The target is the cell division protein FtsA from the Terrabacteria group.

Target sequence: MLKISDGAIVDVGGGTTGISILKDSKVIYVADEPTGGTHFSLVIAGAYKMPFEEADTYKRDEKNHKELTPVIKPVVDKVSSIINTHIKNHDVSEVYLVGGTCCFNNIEEMIEIYIKIPTIKPKNPLFVTPLGIALNCTQEIME

Starting binder sequence: SNYLMLIVLMIKFLQAAKKNGLDIKKAEKDFKKVAKEDLKKFPKYITDELIQQALDIMKEYFANQ

Predicted structure:
């Protein structure tokens, strides 16, 4: 859970990774980069020689995640490097992952190992709506 | 990334609500002031439309609590 006023929110979406940094309840930084969930599916498709749509479906089934982890690790490392580039000049103490790609099992651990900053994601992947995520991030306020 | 910015704007509304003891009318006033400053700083990412969208969702949420 993000502290009410500080940290980075990272959206690993379909085609992009978006980053917003909050400090003292203010947005101090916003950026995006053209790397996201489709790049995970493309690497799987290439490695397994299957169509993109089949690879995308295969990726979403959590039973396949352990097998797929070494296949997608280079893309996870790229995403982690992007996060580092954008946070390095800011005092970021926590990263909160959002977006569909955060449903990949243990991706937050892989990113945290790379960036050396606590990295968390929603505990319930069904809370992917902006409202649900915002409430999760600030649950202390609303209880 | 509208998805990310909506999340950020809703978090800011919730922070304003906490600061004002859940007085939603005061929270709305504070939220609008800060969000307009954010729009001026990041016009590529934050728009009046996104600010209003976040505000509408948060007001509806609190009306149903």
């Amino acid at each position: 859970m993000l502290k009410i006023s500080d940290g980075a929110i990272v959206d690993v979406g379909g085609g992009t990774t978006g980053i917003s940094i909050l400090k003292d309840s203010k947005v101090i930084y916003v950026a995006d980069e053209p790397t996201g969930g489709t790049h995970f599916s493309l690497v799987i498709a290439g490695a397994y020689k299957m169509p993109f749509e089949e690879a995308d479906t295969y990726k979403r089934d959590e039973k396949n995640h352990k097998e797929l982890t070494p296949v997608i690790k280079p893309v996870v490392d790229k995403v982690s490097s992007i996060i580092n580039t954008h946070i390095k000049n800011h005092d970021v103490s926590e990263v909160y992952l959002v977006g569909g790609t955060c449903c990949f099992n243990n991706i937050e651990e892989m990113i945290e190992i790379y960036i050396k900053i606590p990295t968390i994601k929603p505990k319930n992947p069904l809370f992917v709506t902006p409202l649900g995520i915002a409430l999760n991030c600030t649950q202390e306020i609303m209880e | 990334s509208n998805y990310l910015m909506l999340i950020v704007l809703m978090i800011k509304f919730l922070q304003a609500a906490k600061k004002n003891g859940l007085d939603i009318k005061k929270a709305e006033k504070d939220f609008k002031k800060v969000a307009k400053e954010d729009l001026k700083k990041f016009p590529k990412y934050i728009t009046d439309e996104l600010i209003q969208q976040a505000l509408d969702i948060m007001k509806e949420y609190f009306a149903n609590q």

All structures and shifts in binding described here come from computation, not experiment.

## Step 1: Leu14Arg

What does Leu14Arg, in the binder's first helix, do?

Result: Predicted affinity is lower, so the starting design remains the baseline. Leucine packs against the target's helical Ala134, Leu135, Thr138 and Met142. Arginine hydrogen-bonds to Thr138 and the Leu135 backbone but loses Ala134. The bonds probably cannot repay placing a charge on this largely nonpolar patch.

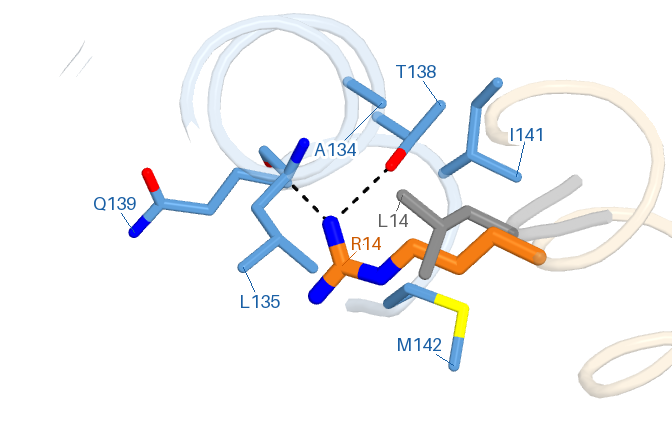
Leu14Arg near Ala134, Leu135, Thr138 and Met142, with the old side chain gray, the new one orange and target residues blue. Each close-up shows one of several predicted models, with close polar atoms joined by dashes; only those that persist from model to model count as bonds in the text.

## Step 2: Leu6Val and Lys12Thr

How do Leu6Val and Lys12Thr, both in helix 1, fare together?

Result: The variant is a better predicted binder and becomes the baseline. Valine keeps leucine's contact with target Pro130, while threonine gives up lysine's hydrogen bond to the target's Ser25 backbone. Binder Met10 gains target Ala134, and binder Tyr3 loses target Ile133. These shifts do not clearly explain the gain, and neither change can be credited alone.

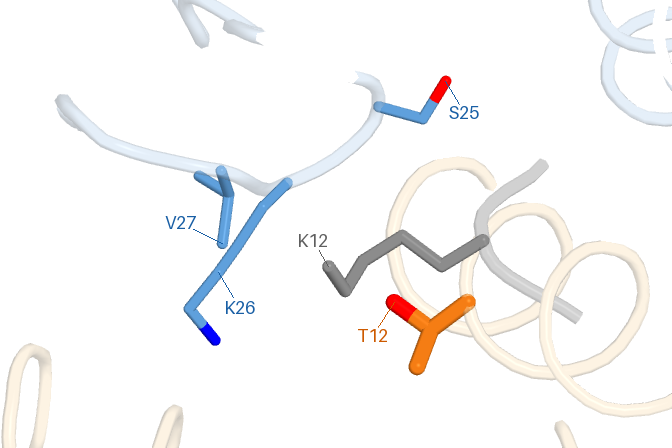
Lys12Thr beside target Ser25, Lys26 and Val27.

## Step 3: Leu4Val and Tyr61Ala

What follows from shortening two side chains with Leu4Val and Tyr61Ala?

Result: The pair is computed to be strongly unfavorable, with no reliable placement of the binder. In the baseline, Leu4 lies on the target's strands at Ile9, Asp11, Gly18, Ile19 and Ser20, while Tyr61, in helix 3, covers target Leu131 and Leu135. Smaller residues may leave gaps at either site.

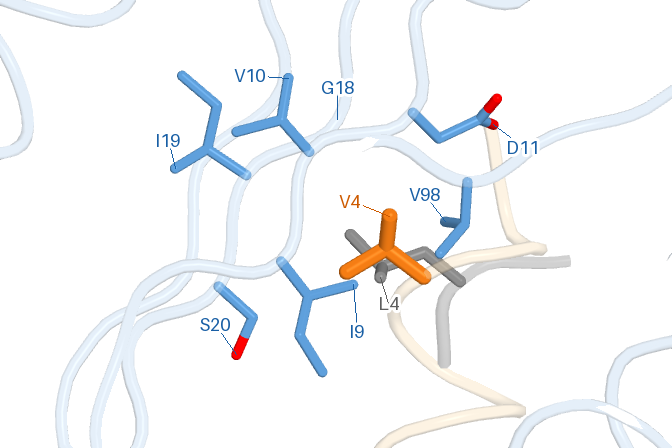
Leu4Val near target Ile9, Asp11, Gly18, Ile19 and Ser20.

## Step 4: Met10Leu and Val34Glu

What happens with Met10Leu in helix 1 and Val34Glu in helix 2?

Result: Predicted affinity is higher, and both changes enter the baseline. Leucine keeps methionine's contacts with target Pro130, Leu131 and Ala134. Glutamate rests against target Lys26, which valine only grazes. A less flexible hydrophobic side chain and an attraction between opposite charges could each contribute.

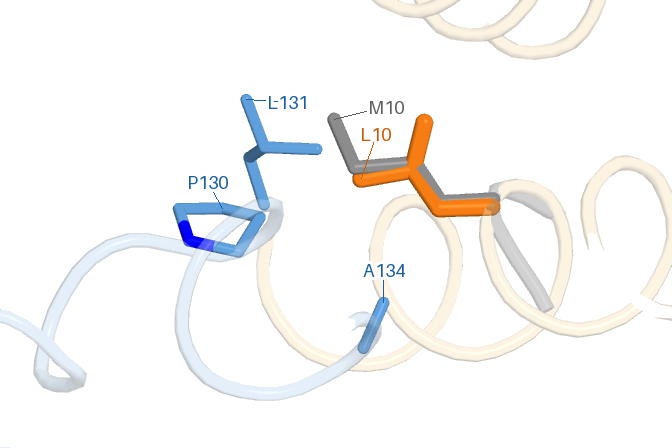
Met10Leu beside target Pro130, Leu131 and Ala134.

## Step 5: Gln15Asn

Does shortening an amide in helix 1 with Gln15Asn matter?

Result: Predicted affinity is essentially unchanged, and the baseline stays. Both amides touch Ser25 in a target loop, which may explain the similarity, although binder Lys18 loses its contact with target Ile141.

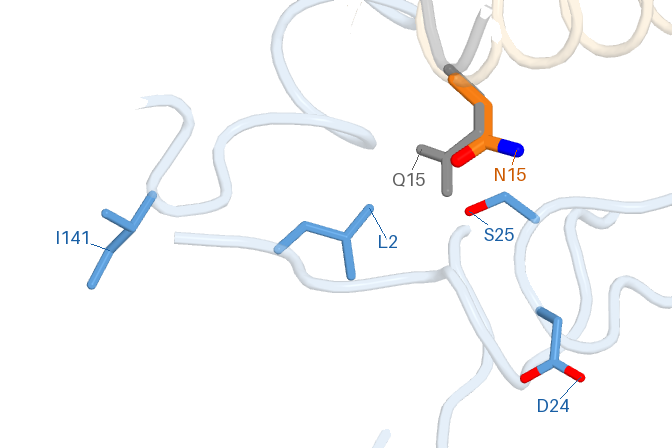
Gln15Asn near target Asp24, Ser25 and Ile141.

## Step 6: Met5Ile and Leu10Arg

How does helix 1 respond to Met5Ile with Leu10Arg?

Result: This is a much poorer predicted binder, and its position on the target is uncertain. In the baseline, Met5 touches target Val30, and Leu10 meets target Pro130, Leu131 and Ala134. A charge among those nonpolar residues is a plausible cause, but Met5Ile may contribute.

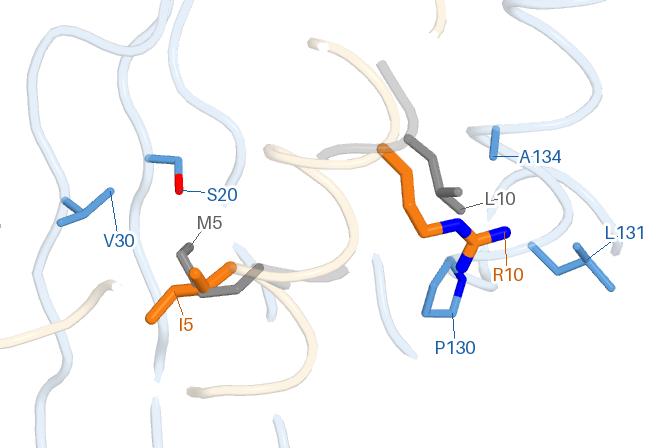
Leu10Arg and Met5Ile with target Val30, Pro130, Leu131 and Ala134.

## Step 7: Ile7Gln

What is the effect of Ile7Gln, a polar substitution in helix 1?

Result: Predicted affinity is far lower, and no dependable bound arrangement emerges. Isoleucine sits against target Pro130 and Ile133. Their hydrocarbon side chains offer an amide no hydrogen-bond partners, so burying glutamine there is probably costly.

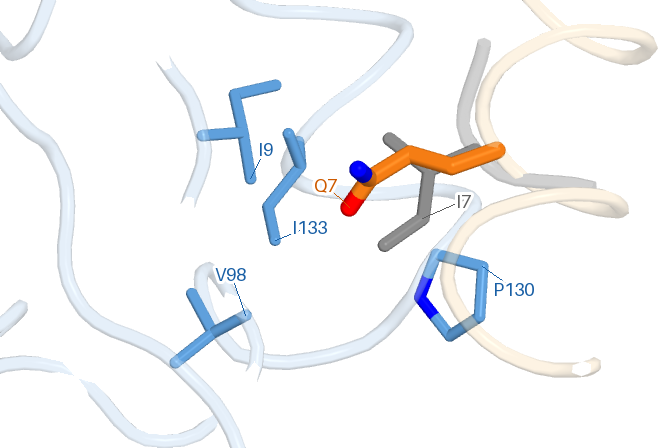
Ile7Gln near target Ile9, Val98, Pro130 and Ile133.

## Step 8: Gln15Val

What if Gln15Val replaces the amide with a small hydrophobic group?

Result: The change is computed to be favorable and joins the baseline. Valine keeps the contact with target Ser25 and adds target Ile4. Binder Lys18 gains a hydrogen bond to the target's Ile141 backbone, while binder Tyr45 loses one to target Asp32. Since asparagine makes little difference here, the benefit likely comes from nonpolar packing more than from shortening.

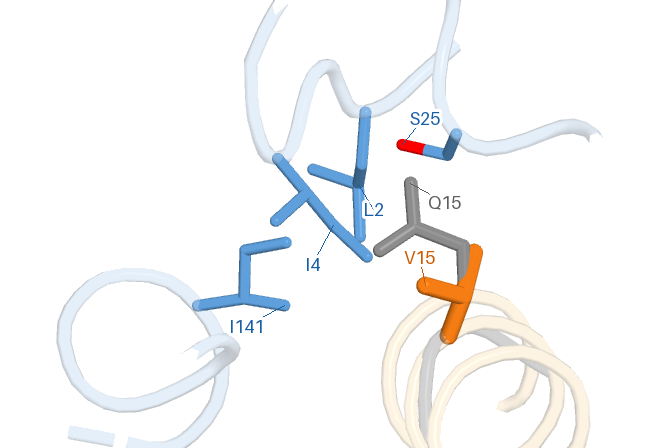
Gln15Val near target Ile4, Ser25 and Ile141.

## Step 9: Ile7Phe and Val8Ile

How do two enlargements in helix 1, Ile7Phe and Val8Ile, turn out?

Result: The variant is a far poorer predicted binder. Phenylalanine keeps target Pro130 and Ile133 and adds Ile9, Ala134 and Cys137. Isoleucine at position 8 adds target Ser20 to Val27. However, binder Ile11 loses target Cys137, so the extra bulk may disturb a neighbor's fit. More contacts need not mean better packing.

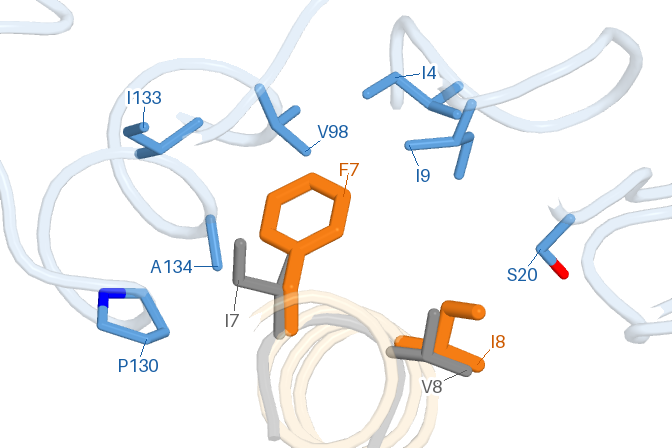
Ile7Phe and Val8Ile with target Ile9, Ser20, Pro130, Ile133 and Ala134.

## Step 10: Gln52Glu

What does adding a charge to helix 3 with Gln52Glu do?

Result: The change is computed to be about neutral and is not kept. Neither residue makes lasting contact with the target, so the charge presumably has little to act on.

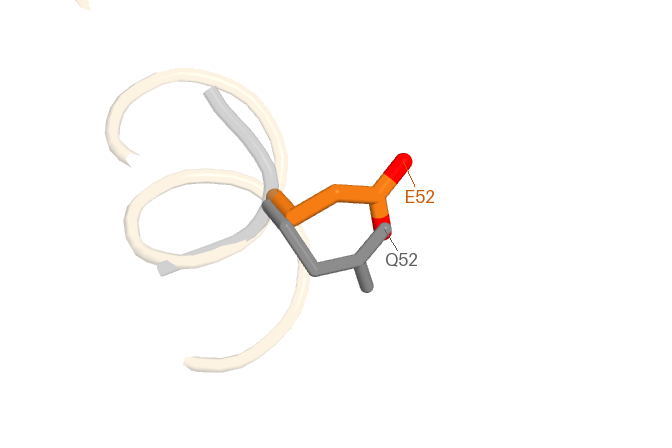
Gln52Glu, with no target residue close enough to draw.

## Step 11: Ile11Leu

What comes of exchanging isomers in helix 1 with Ile11Leu?

Result: Predicted affinity is much lower, and the binder cannot be placed with confidence. Isoleucine fits against target Ala134, Cys137 and Thr138. Leucine is equally large and similarly hydrophobic but branches one carbon farther out, which suggests that this site selects for shape.

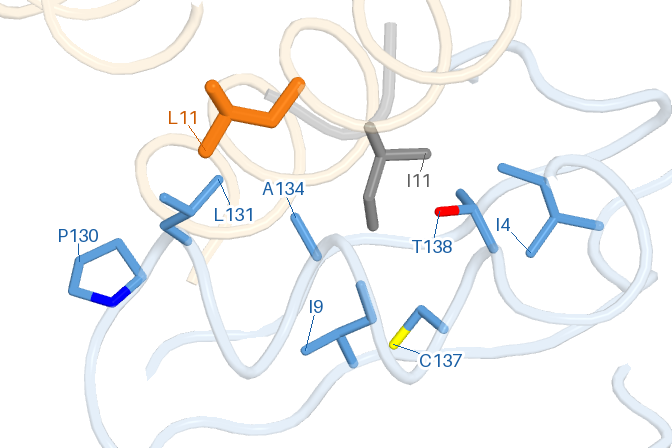
Ile11Leu overlaid on the baseline's pose, near target Ala134, Cys137 and Thr138.

## Step 12: Leu4Met and Phe42Leu

How does Leu4Met combine with Phe42Leu, in a binder loop?

Result: Together they are computed to be highly unfavorable. Methionine trades target Ser20 for Val10. Phenylalanine spans the target strand from Val27 to Val30, whereas leucine reaches only Ile28 and Tyr29. Binder Pro43 picks up target Val30 as binder Tyr45 loses it, and binder Ile11 and Val15 lose target Thr138 and Ser25, respectively. Either change could be loosening the fit.

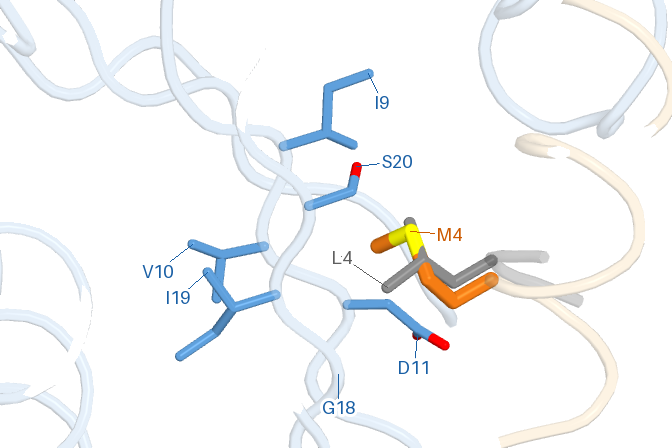
Leu4Met near target Ile9, Val10, Asp11, Gly18, Ile19 and Ser20.

## Step 13: Ile11Phe and Leu14Tyr

What happens when Ile11Phe and Leu14Tyr put two rings on helix 1?

Result: Predicted affinity is far lower. Phenylalanine reaches target Leu22 and Ser25 but loses Ala134, and tyrosine loses target Ala134 and Met142. Binder Leu10 also leaves target Ala134, and binder Lys18 leaves target Ile141. The rings may be too bulky for the two helices to sit closely together.

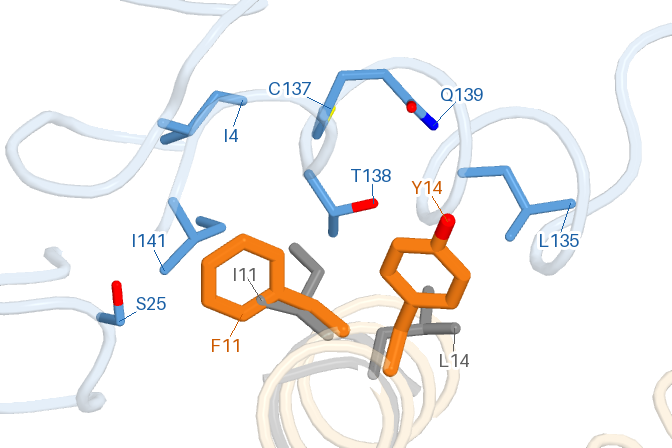
Ile11Phe and Leu14Tyr with target Ser25, Leu135, Cys137 and Thr138.

## Step 14: Ile7Glu and Lys41Ala

What is the outcome of Ile7Glu with Lys41Ala in helix 2?

Result: The design is a much poorer predicted binder. Glutamate still touches target Pro130 and Ile133 but brings a negative charge near target Asp11. Binder Ser1 loses its hydrogen bond to that aspartate, and binder Tyr3 loses target Asp11 and Val98. Position 41 has no persistent target contact either way, so repulsion and charge burial at position 7 are the likelier causes.

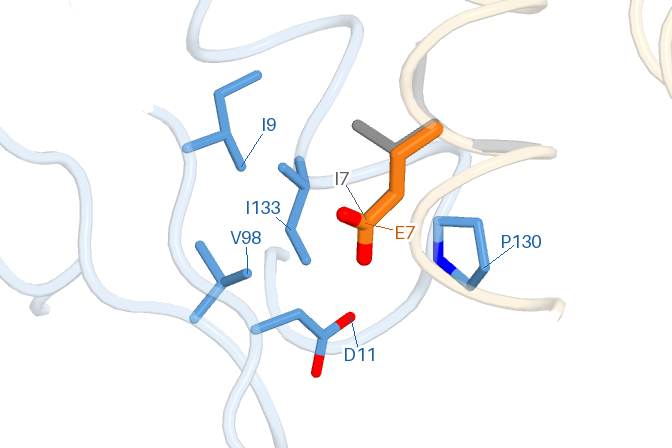
Ile7Glu near target Asp11, Pro130 and Ile133.

## Step 15: Leu14Asn and Met58Ile

How does Leu14Asn fare alongside Met58Ile in helix 3?

Result: The combination is computed to be very unfavorable. Asparagine hydrogen-bonds to target Thr138 but gives up Ala134, Leu135 and Met142, and isoleucine loses methionine's contact with target Leu131. Binder Val15 also loses target Ser25, and binder Lys18 loses its bond to target Ile141. As with arginine at position 14, hydrogen bonding seems a poor substitute for nonpolar packing, though Met58Ile may share responsibility.

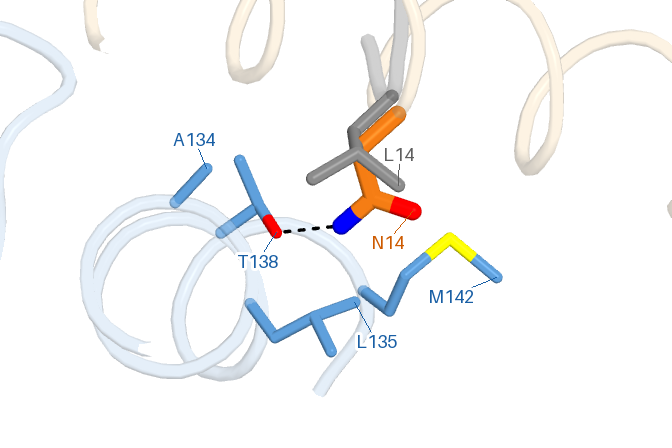
Leu14Asn near target Ala134, Leu135, Thr138 and Met142.

## Step 16: Leu4Ile and Met5Phe

What do the neighboring changes Leu4Ile and Met5Phe do?

Result: Predicted affinity is lower. Isoleucine meets the same target strand residues as leucine, and phenylalanine keeps target Val30. Binder Ser1 loses its hydrogen bond to target Asp11, but the contacts otherwise explain little.

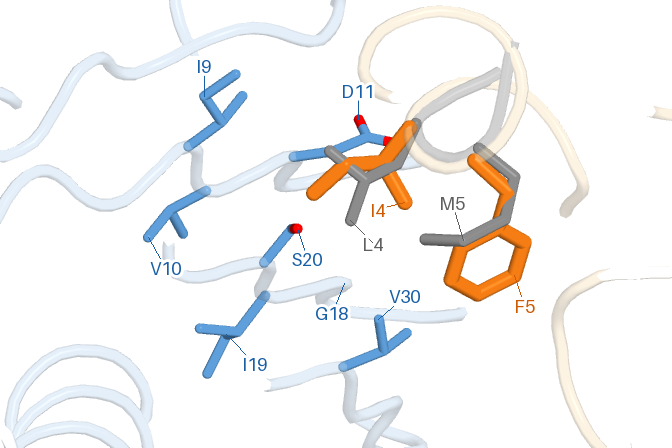
Leu4Ile and Met5Phe with target Ile9, Asp11, Ser20 and Val30.

## What the target wants

The best design is the baseline from step 8, a far better predicted binder than the start, with a confidently modelled interface. It carries Leu6Val, Met10Leu, Lys12Thr, Gln15Val and Val34Glu.

Final binder sequence: SNYLMVIVLLITFLVAAKKNGLDIKKAEKDFKKEAKEDLKKFPKYITDELIQQALDIMKEYFANQ

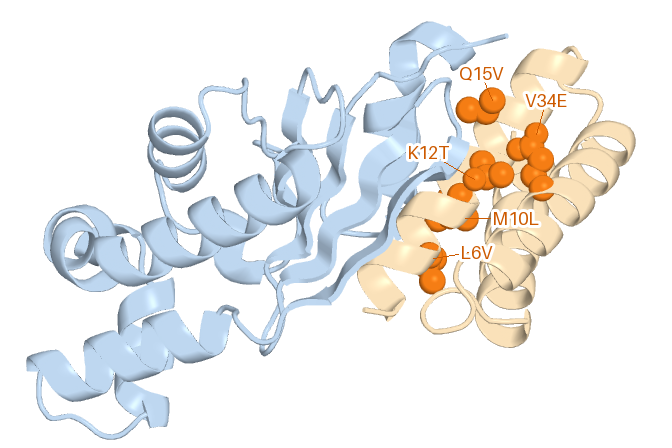
The final complex, with the target pale blue, the binder pale orange and side chains that differ from the start as orange spheres.

The predictions favor a closely fitted aliphatic face on the binder's first helix: Leu4 on the target's strands, Ile7 against target Pro130 and Ile133, and Leu10, Ile11 and Leu14 along the target helix around Ala134. The evidence is most direct for positions 7, 11 and 14, each also changed alone. A small hydrophobic residue at position 15 is favored for reaching target Ile4.

Around this core, binder Phe42 covers the target's Val27 to Val30 strand, and binder Met58 and Tyr61 cover target Leu131. Binder Ser1 hydrogen-bonds to target Asp11, and binder Glu34 forms a salt bridge with target Lys26. These look worth keeping, although none is tested in isolation.

The predictions disfavor polar or charged side chains in the core, especially an acid near target Asp11, and designs with aromatic rings at positions 7, 11 or 14. At position 11, even an isomer is computed to fit much less well.